# Editing a minibinder against a bacterial phosphotyrosine protein phosphatase I domain protein

The target was a bacterial phosphotyrosine protein phosphatase I domain-containing protein.

Target sequence: MKVLFVCKANVGRSQVAQVRFEQLSNHESYCAGIGVAEQVAQRPSSKLKDIPNLRAVEYVKTKLGVDLSERDRRQLTPGMIDDMDLAIIIHDKAEWPDYLKEDGKVVFWDIPDTPGMDDEAAGKLWDQVQLRVKELVQEIG

Starting binder: SREYSPKTRRNLEQLAKIPGMPEIFRRYDSPDEEVRAEAEELARSLGFSEAQIEAAADVFRELRARQ

In silico complex, binder last:
């Protein structure tokens, strides 16, 4: 299967999900963000190392042993969804763009973003993302 | 003139509605070579292939010309 993990900024939730899913399965996976291009158009770097807060990068390094610093953030497009068997949207449905509709391919995970959380709270939320990924892997086999 | 399938054209036109994408694709038409090269690399890193970048730029030019 090809599985796409999506959040808003493609920094935390979707990166954690993609890394963990890749570790736990032989399925192909990718990640993207709903609102990446808006940020990158004003400050032209898609690299995770160039964001102002690196705590998600450090979480993934510490908890999962993967260095994301040179990875690019990707902008979600309708074409990316067309290429996938499953798209997991880890972001508030009220903020979904018009081309996202929940259906048999597009699935919602109600796990909030981390702005305004301290590092411990953010880490627990990303632990929850890991648990949901493990459940997904057990479900799809 | 280039022709795209109806689905492909719809997907390319939807790119114009994504915040930030019109600005990036506008830079493809900059008279400054460095600005054009930066815009191409940025779009590629955001997940676009060279074919997708070229097709999007074509559609964006067409949409701008209609305004």
């Amino acid at each position: 299967m090809k599985v796409l993990f999506v959040c808003k900024a493609n920094v935390g939730r979707s990166q954690v999900a993609q890394v963990r899913f890749e570790q736990l399965s032989n399925h192909e996976s990718y990640c993207a963000g709903i609102g990446v291009a808006e940020q990158v158009a004003q400050r032209p770097s898609s690299k995770l190392k160039d964001i102002p807060n690196l705590r998600a990068v450090e979480y993934v390094k510490t908890k999962l042993g993967v260095d994301l610093s040179e990875r690019d953030r990707r902008q979600l497009t309708p074409g990316m969804i067309d290429d996938m068997d499953l798209a997991i949207i880890i972001h508030d449905k009220a903020e979904w763009p018009d081309y996202l509709k929940e259906d048999g391919k597009v699935v919602f995970w109600d796990i909030p973003d981390t702005p305004g959380m301290d590092d411990e709270a953010a880490g627990k939320l990303w632990d929850q993302v890991q648990l949901r990924v493990k459940e997904l892997v057990q479900e799809i086999g | 003139s280039r022709e795209y399938s109806p689905k492909t054209r719809r997907n390319l036109e939807q790119l114009a509605k994504i915040p930030g994408m019109p600005e990036i694709f506008r830079r493809y038409d900059s008279p400054d070579e460095e600005v054009r090269a930066e815009a191409e690399e940025l779009a590629r890193s955001l997940g676009f292939s060279e074919a997708q970048i070229e097709a999007a730029a074509d559609v964006f030019r067409e949409l701008r010309a209609r305004q």

All structures and binding effects here were computed rather than measured, and they may be mistaken.

## Round 1: M to K at position 21

Changing the binder's M to K at position 21 was disfavored by the calculation. In helix 2, M21 had rested against target A37, but the lysine variant could not be placed reliably. A charge may have been unwelcome beside that nonpolar side chain. The starting design remained the parent, the best design so far and the base for the next edit.

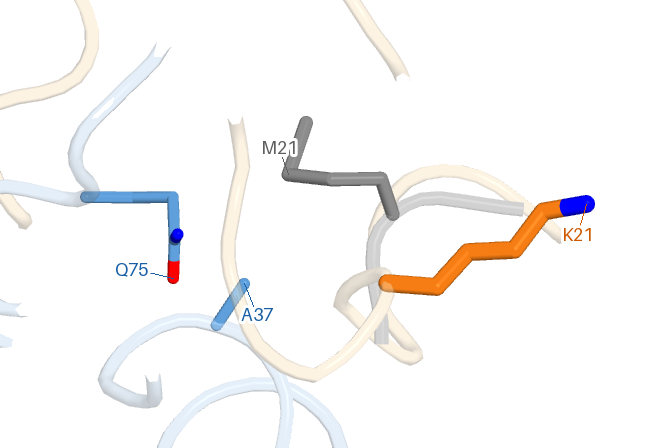
M to K at position 21, overlaid on the parent's pose, with the old side chain gray, the new one orange and target A37 and Q75 blue. Throughout, dashed lines are the polar contacts of just the one model drawn; the text follows the consensus of the predictions, so the two can differ.

## Round 2: L to E at position 42

L to E at position 42 was predicted to destabilize the complex. This helix 3 leucine had packed against target V40 and P44, and glutamate left the binding geometry uncertain. Those nonpolar neighbors probably offered a carboxylate little in return for shedding water.

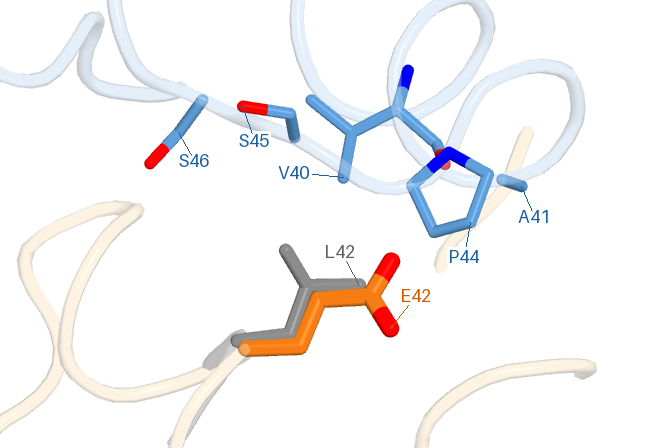
L to E at position 42, with target V40, A41, P44, S45 and S46.

## Round 3: F to H at position 48

F to H at position 48 brought a predicted loss. The loop phenylalanine had leaned on target T77, whereas the variant had no dependable placement. Histidine's smaller, more polar ring may have been a poor substitute for packing.

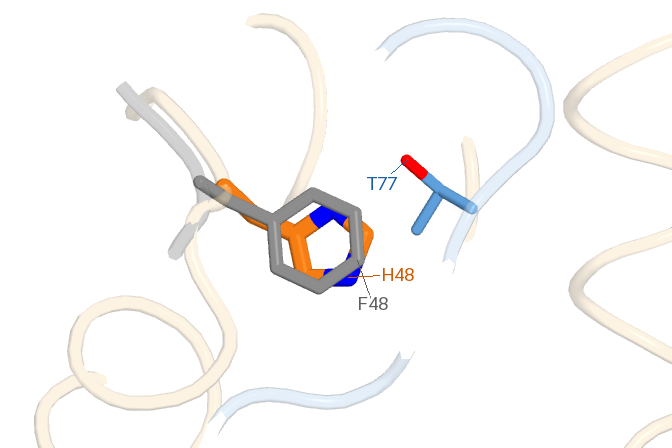
F to H at position 48, beside target T77.

## Round 4: N to D at position 11

The calculation favored N to D at position 11, and this variant became the parent. In helix 1, N11 had touched target P78 and hydrogen-bonded to target D82. Aspartate gave up both contacts and put a negative charge near D82. Like charges normally repel, so the contacts did not explain the gain.

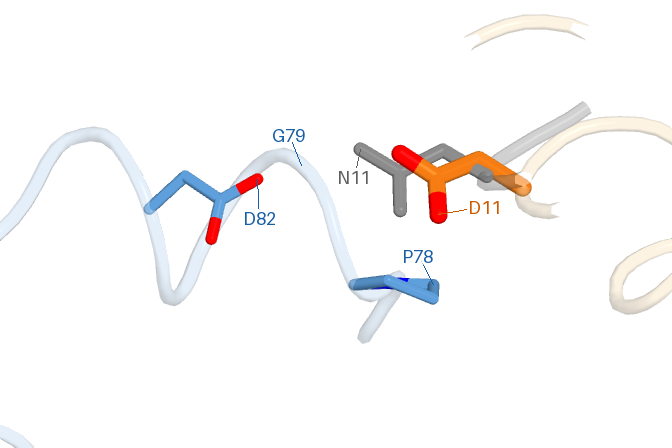
N to D at position 11, with target P78, G79 and D82.

## Round 5: Positions 18, 27 and 42

Together, I to Y at position 18, R to F at position 27 and L to E at position 42 gave a large predicted loss. In the parent, loop residue I18 had contacted target Q75, R27 in helix 2 had hydrogen-bonded to the backbone of target A41, and L42 had covered target V40, P44 and S45.

No convincing arrangement emerged for the variant. Glutamate had already been disfavored alone, and phenylalanine could not supply arginine's side-chain hydrogen bond, but each edit's share remained unknown.

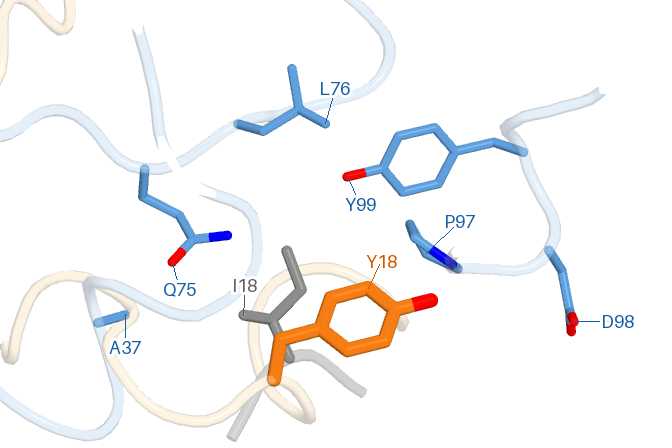
I to Y at position 18, overlaid on the parent's pose, with target A37, Q75, L76, P97, D98 and Y99.

## Round 6: Positions 14, 19 and 59

Together, Q to A at position 14, P to K at position 19 and V to Y at position 59 were predicted to stabilize the complex greatly. All three were carried forward.

In the parent's helix 1, Q14 had lacked a steady partner, while alanine nestled against target P78 and Y99, perhaps because its small size allowed a closer approach. Loop residue K19 preserved proline's packing and backbone-to-backbone hydrogen bond with target E38. Position 59, in helix 4, made no consistent target contact before or after.

Elsewhere, binder R10 gained a salt bridge to target D82 and binder R27 packed against target A41, while binder L15 and M21 left target T77 and A37, respectively. No single edit could be credited.

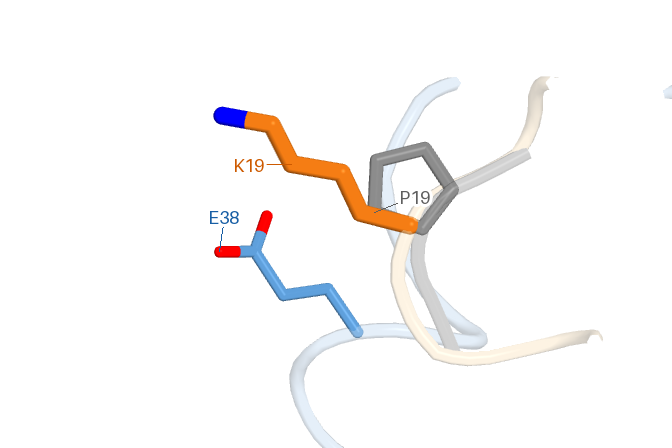
P to K at position 19, beside target E38.

## Round 7: E to D at position 38

E to D at position 38 of the binder was disfavored by the calculation. From helix 3, glutamate had reached target P44. Aspartate kept the charge but lost that contact, plausibly because it was one carbon shorter. Binder R27 also stopped packing against target A41.

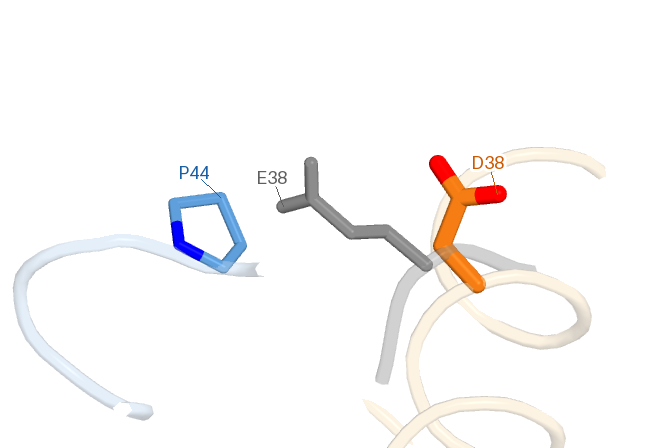
E to D at binder position 38, with target P44.

## Round 8: F to L at position 48

F to L at position 48 came out as a predicted loss. Leucine only grazed target T77, where phenylalanine had packed. Binder I24, R27 and E38 also lost their packing with target A37, A41 and P44, respectively. Alongside the histidine result, this suggested that both size and nonpolar character mattered here.

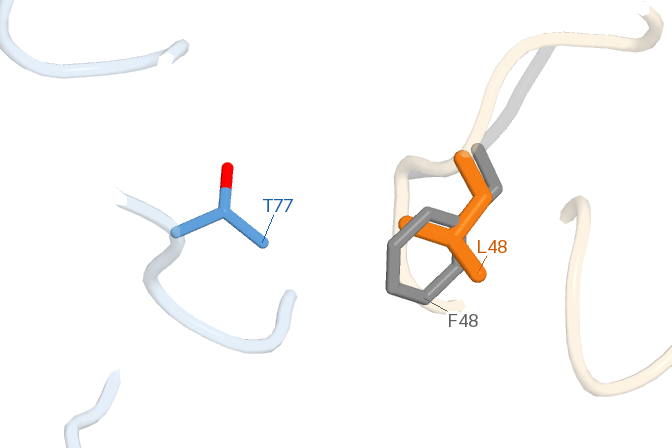
F to L at position 48, beside target T77.

## Round 9: L to F at position 42

L to F at position 42 was strongly disfavored by the calculation. Leucine had contacted target P44 and S45 in this parent. The ring instead met target A37 and V40, and binder L46 lost its contacts with target V36 and A37. The extra bulk may have crowded that leucine, one helical turn away.

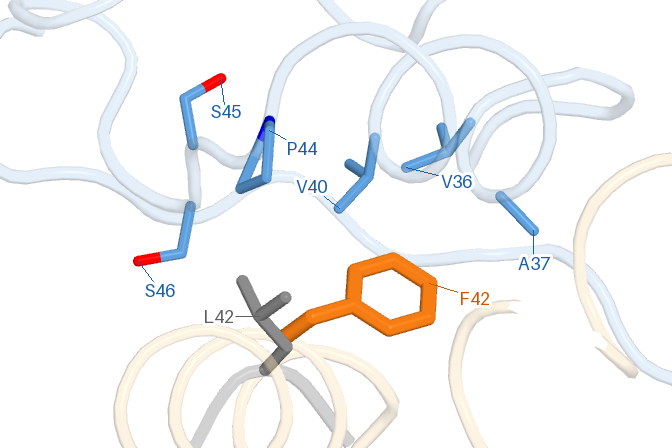
L to F at position 42, with target V36, A37, V40, P44, S45 and S46.

## Round 10: Positions 11, 20 and 46

Combining D to K at position 11, G to V at position 20 and L to M at position 46 produced a large predicted loss. Binder D11 had sat near target D82, and loop residue G20 had brushed target A37, E38 and A41. Binder L46 had packed among target V36, A37, V40 and Q75, with a backbone hydrogen bond to Q75.

The variant's position on the target was unresolved. Lysine might have complemented D82, but crowding at position 20 or a changed fit at 46 could have outweighed that. The round did not separate these effects.

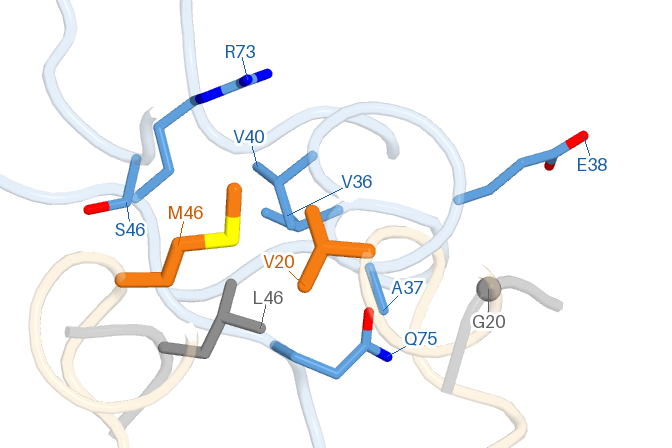
L to M at position 46 and G to V at position 20, overlaid on the parent's pose, with target V36, A37, E38, V40, S46, R73 and Q75.

## Round 11: G to S at position 20

G to S at position 20 was predicted to destabilize the complex severely. Glycine had only skimmed target A37, E38 and A41, yet serine left no trustworthy pose. There may have been no room for a side chain, or the loop may have needed backbone angles that glycine adopts most easily. Either reason would also fit the valine variant.

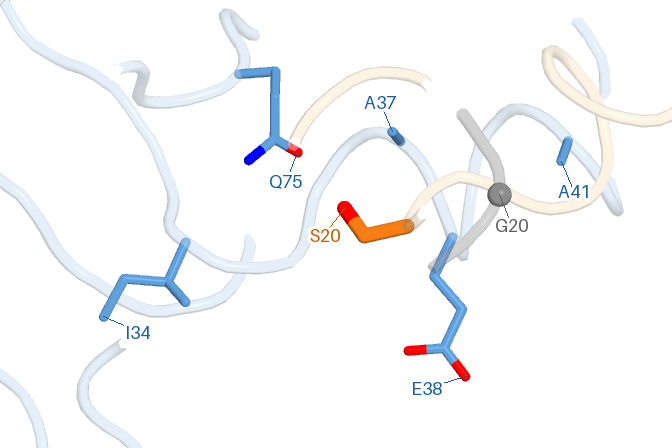
G to S at position 20, overlaid on the parent's pose, with target I34, A37, E38, A41 and Q75.

## Round 12: Positions 11, 21 and 38

D to S at position 11, M to Q at position 21 and E to L at position 38 were heavily disfavored by the calculation as a set. In the parent, D11 had been near target D82, M21 against target Q75, and E38 against target P44. The new complex was too uncertain to read contacts from. Added polarity at position 21 echoed round 1, though any of the edits could have contributed.

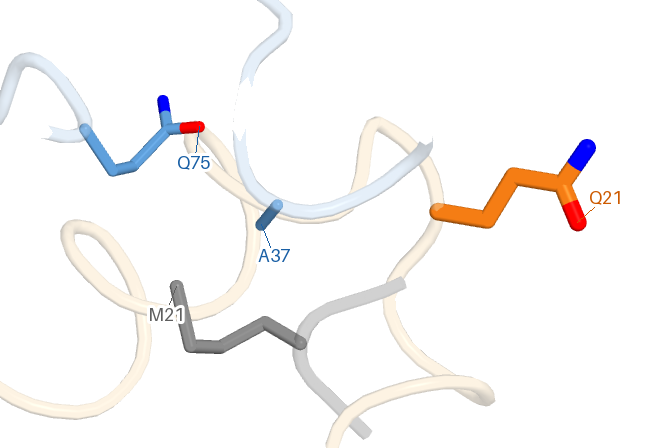
M to Q at position 21, overlaid on the parent's pose, with target A37 and Q75.

## Round 13: A to I at position 43

A to I at position 43 yielded a predicted gain and joined the parent. Neither residue at this helix 3 site touched the target consistently, and binder L46 and F48 lost contact with target A37 and T77, respectively. Isoleucine might have improved packing within the binder, but the interface contacts did not account for the result.

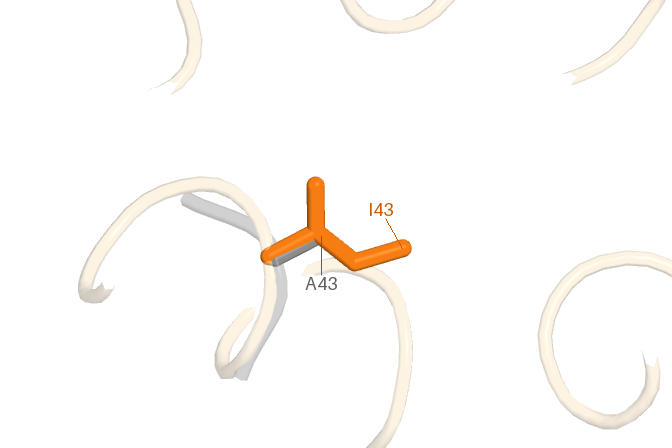
A to I at position 43, with no target residue close enough to be drawn.

## Round 14: I to V at position 24

The calculation disfavored I to V at position 24. In helix 2, isoleucine had spanned target A37 and A41, while the shorter valine reached only A41. The binder shifted, and its K19 lost the backbone hydrogen bond to target E38.

Binder K7 switched its salt bridge from target D82 to D83 and touched target G79. Binder D11 moved away from D82 and hydrogen-bonded to the G79 backbone. Isoleucine's extra carbon apparently helped hold the whole binder in place.

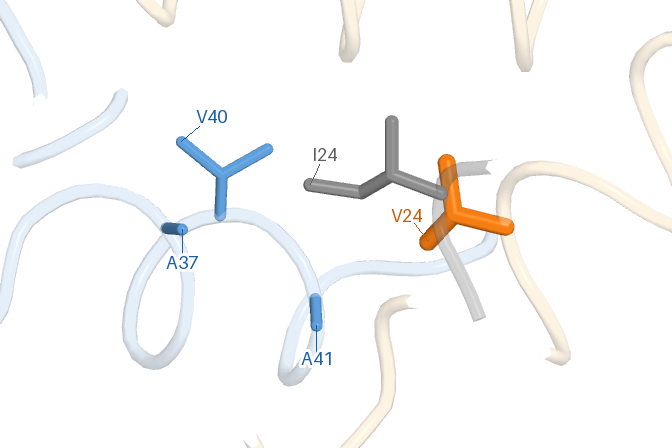
I to V at position 24, with target A37, V40 and A41.

## Round 15: Positions 11, 24 and 38

D to K at position 11, I to V at position 24 and E to F at position 38 added up to a large predicted loss. Binder D11 had neighbored target D82, I24 had covered target A37 and A41, and binder E38 had met target P44. The variant found no reliable binding mode. Valine had been disfavored alone, but the roles of the other two edits could not be untangled.

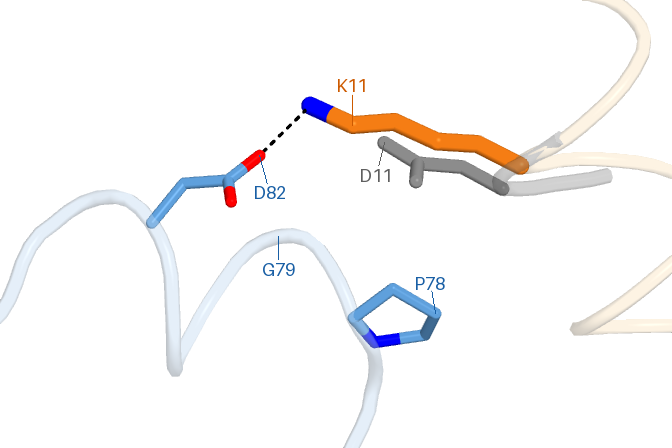
D to K at position 11, with target P78, G79 and D82.

## Round 16: I to V at position 18

I to V at position 18 was essentially neutral in the calculation, so the parent was kept. Both side chains packed against target Q75, suggesting that the smaller one sufficed. Binder M21 and F48 regained contact with target A37 and T77, respectively, and binder D11 no longer sat close to target D82, all without a net predicted benefit.

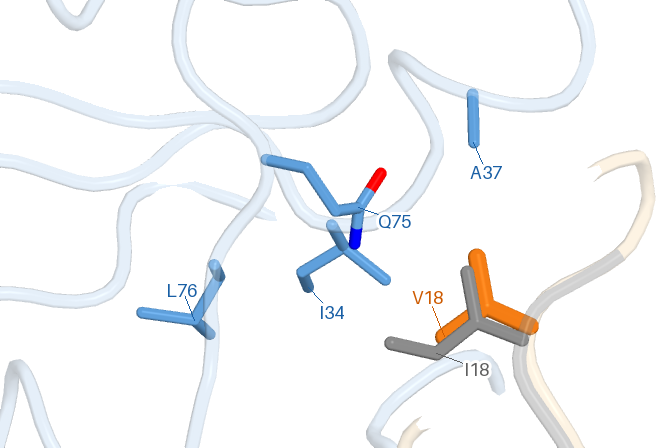
I to V at position 18, with target I34, A37, Q75 and L76.

## The resulting design

The best design came from round 13. It carried N to D at position 11, Q to A at position 14, P to K at position 19, A to I at position 43 and V to Y at position 59. The calculation strongly favored it over the start and modelled its interface with confidence.

Final binder: SREYSPKTRRDLEALAKIKGMPEIFRRYDSPDEEVRAEAEELIRSLGFSEAQIEAAADYFRELRARQ

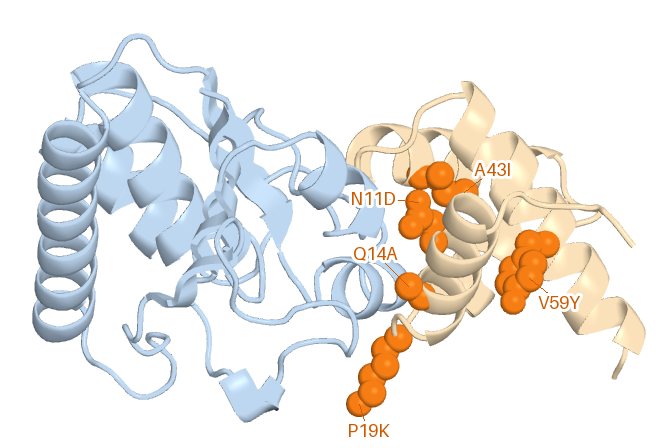
The final complex, with the target pale blue, the binder pale orange and side chains that differ from the start as orange spheres.

## What this target wants from a binder

The predictions favored closely fitted nonpolar side chains around target V36, A37, V40, A41 and P44. Binder I24, L42 and L46 covered this patch, with isoleucine preferred to valine at 24 and leucine to glutamate or phenylalanine at 42. At its edge, binder position 38 fared better with glutamate than aspartate. Against target Q75, position 18 accepted isoleucine or valine, while position 21 preferred methionine to lysine.

Polar contacts surrounded this packing in the final model. Binder K19, R27 and L46 hydrogen-bonded to the backbones of target E38, A41 and Q75, respectively. Binder K7 and R10 formed salt bridges with target D82, and binder K17 with target D98, although these three were never edited.

The predictions also favored binder D11 and I43 for reasons the contacts did not reveal, and phenylalanine over histidine or leucine at 48, even though its target contact later disappeared. Binder A14 fitted against target P78 and Y99, but was favored only as part of a set with K19 and Y59. The changes to avoid, by these predictions, were new charges at 21 or 42, extra bulk at 42, shorter side chains at 24 or 38, and replacing the loop glycine at 20.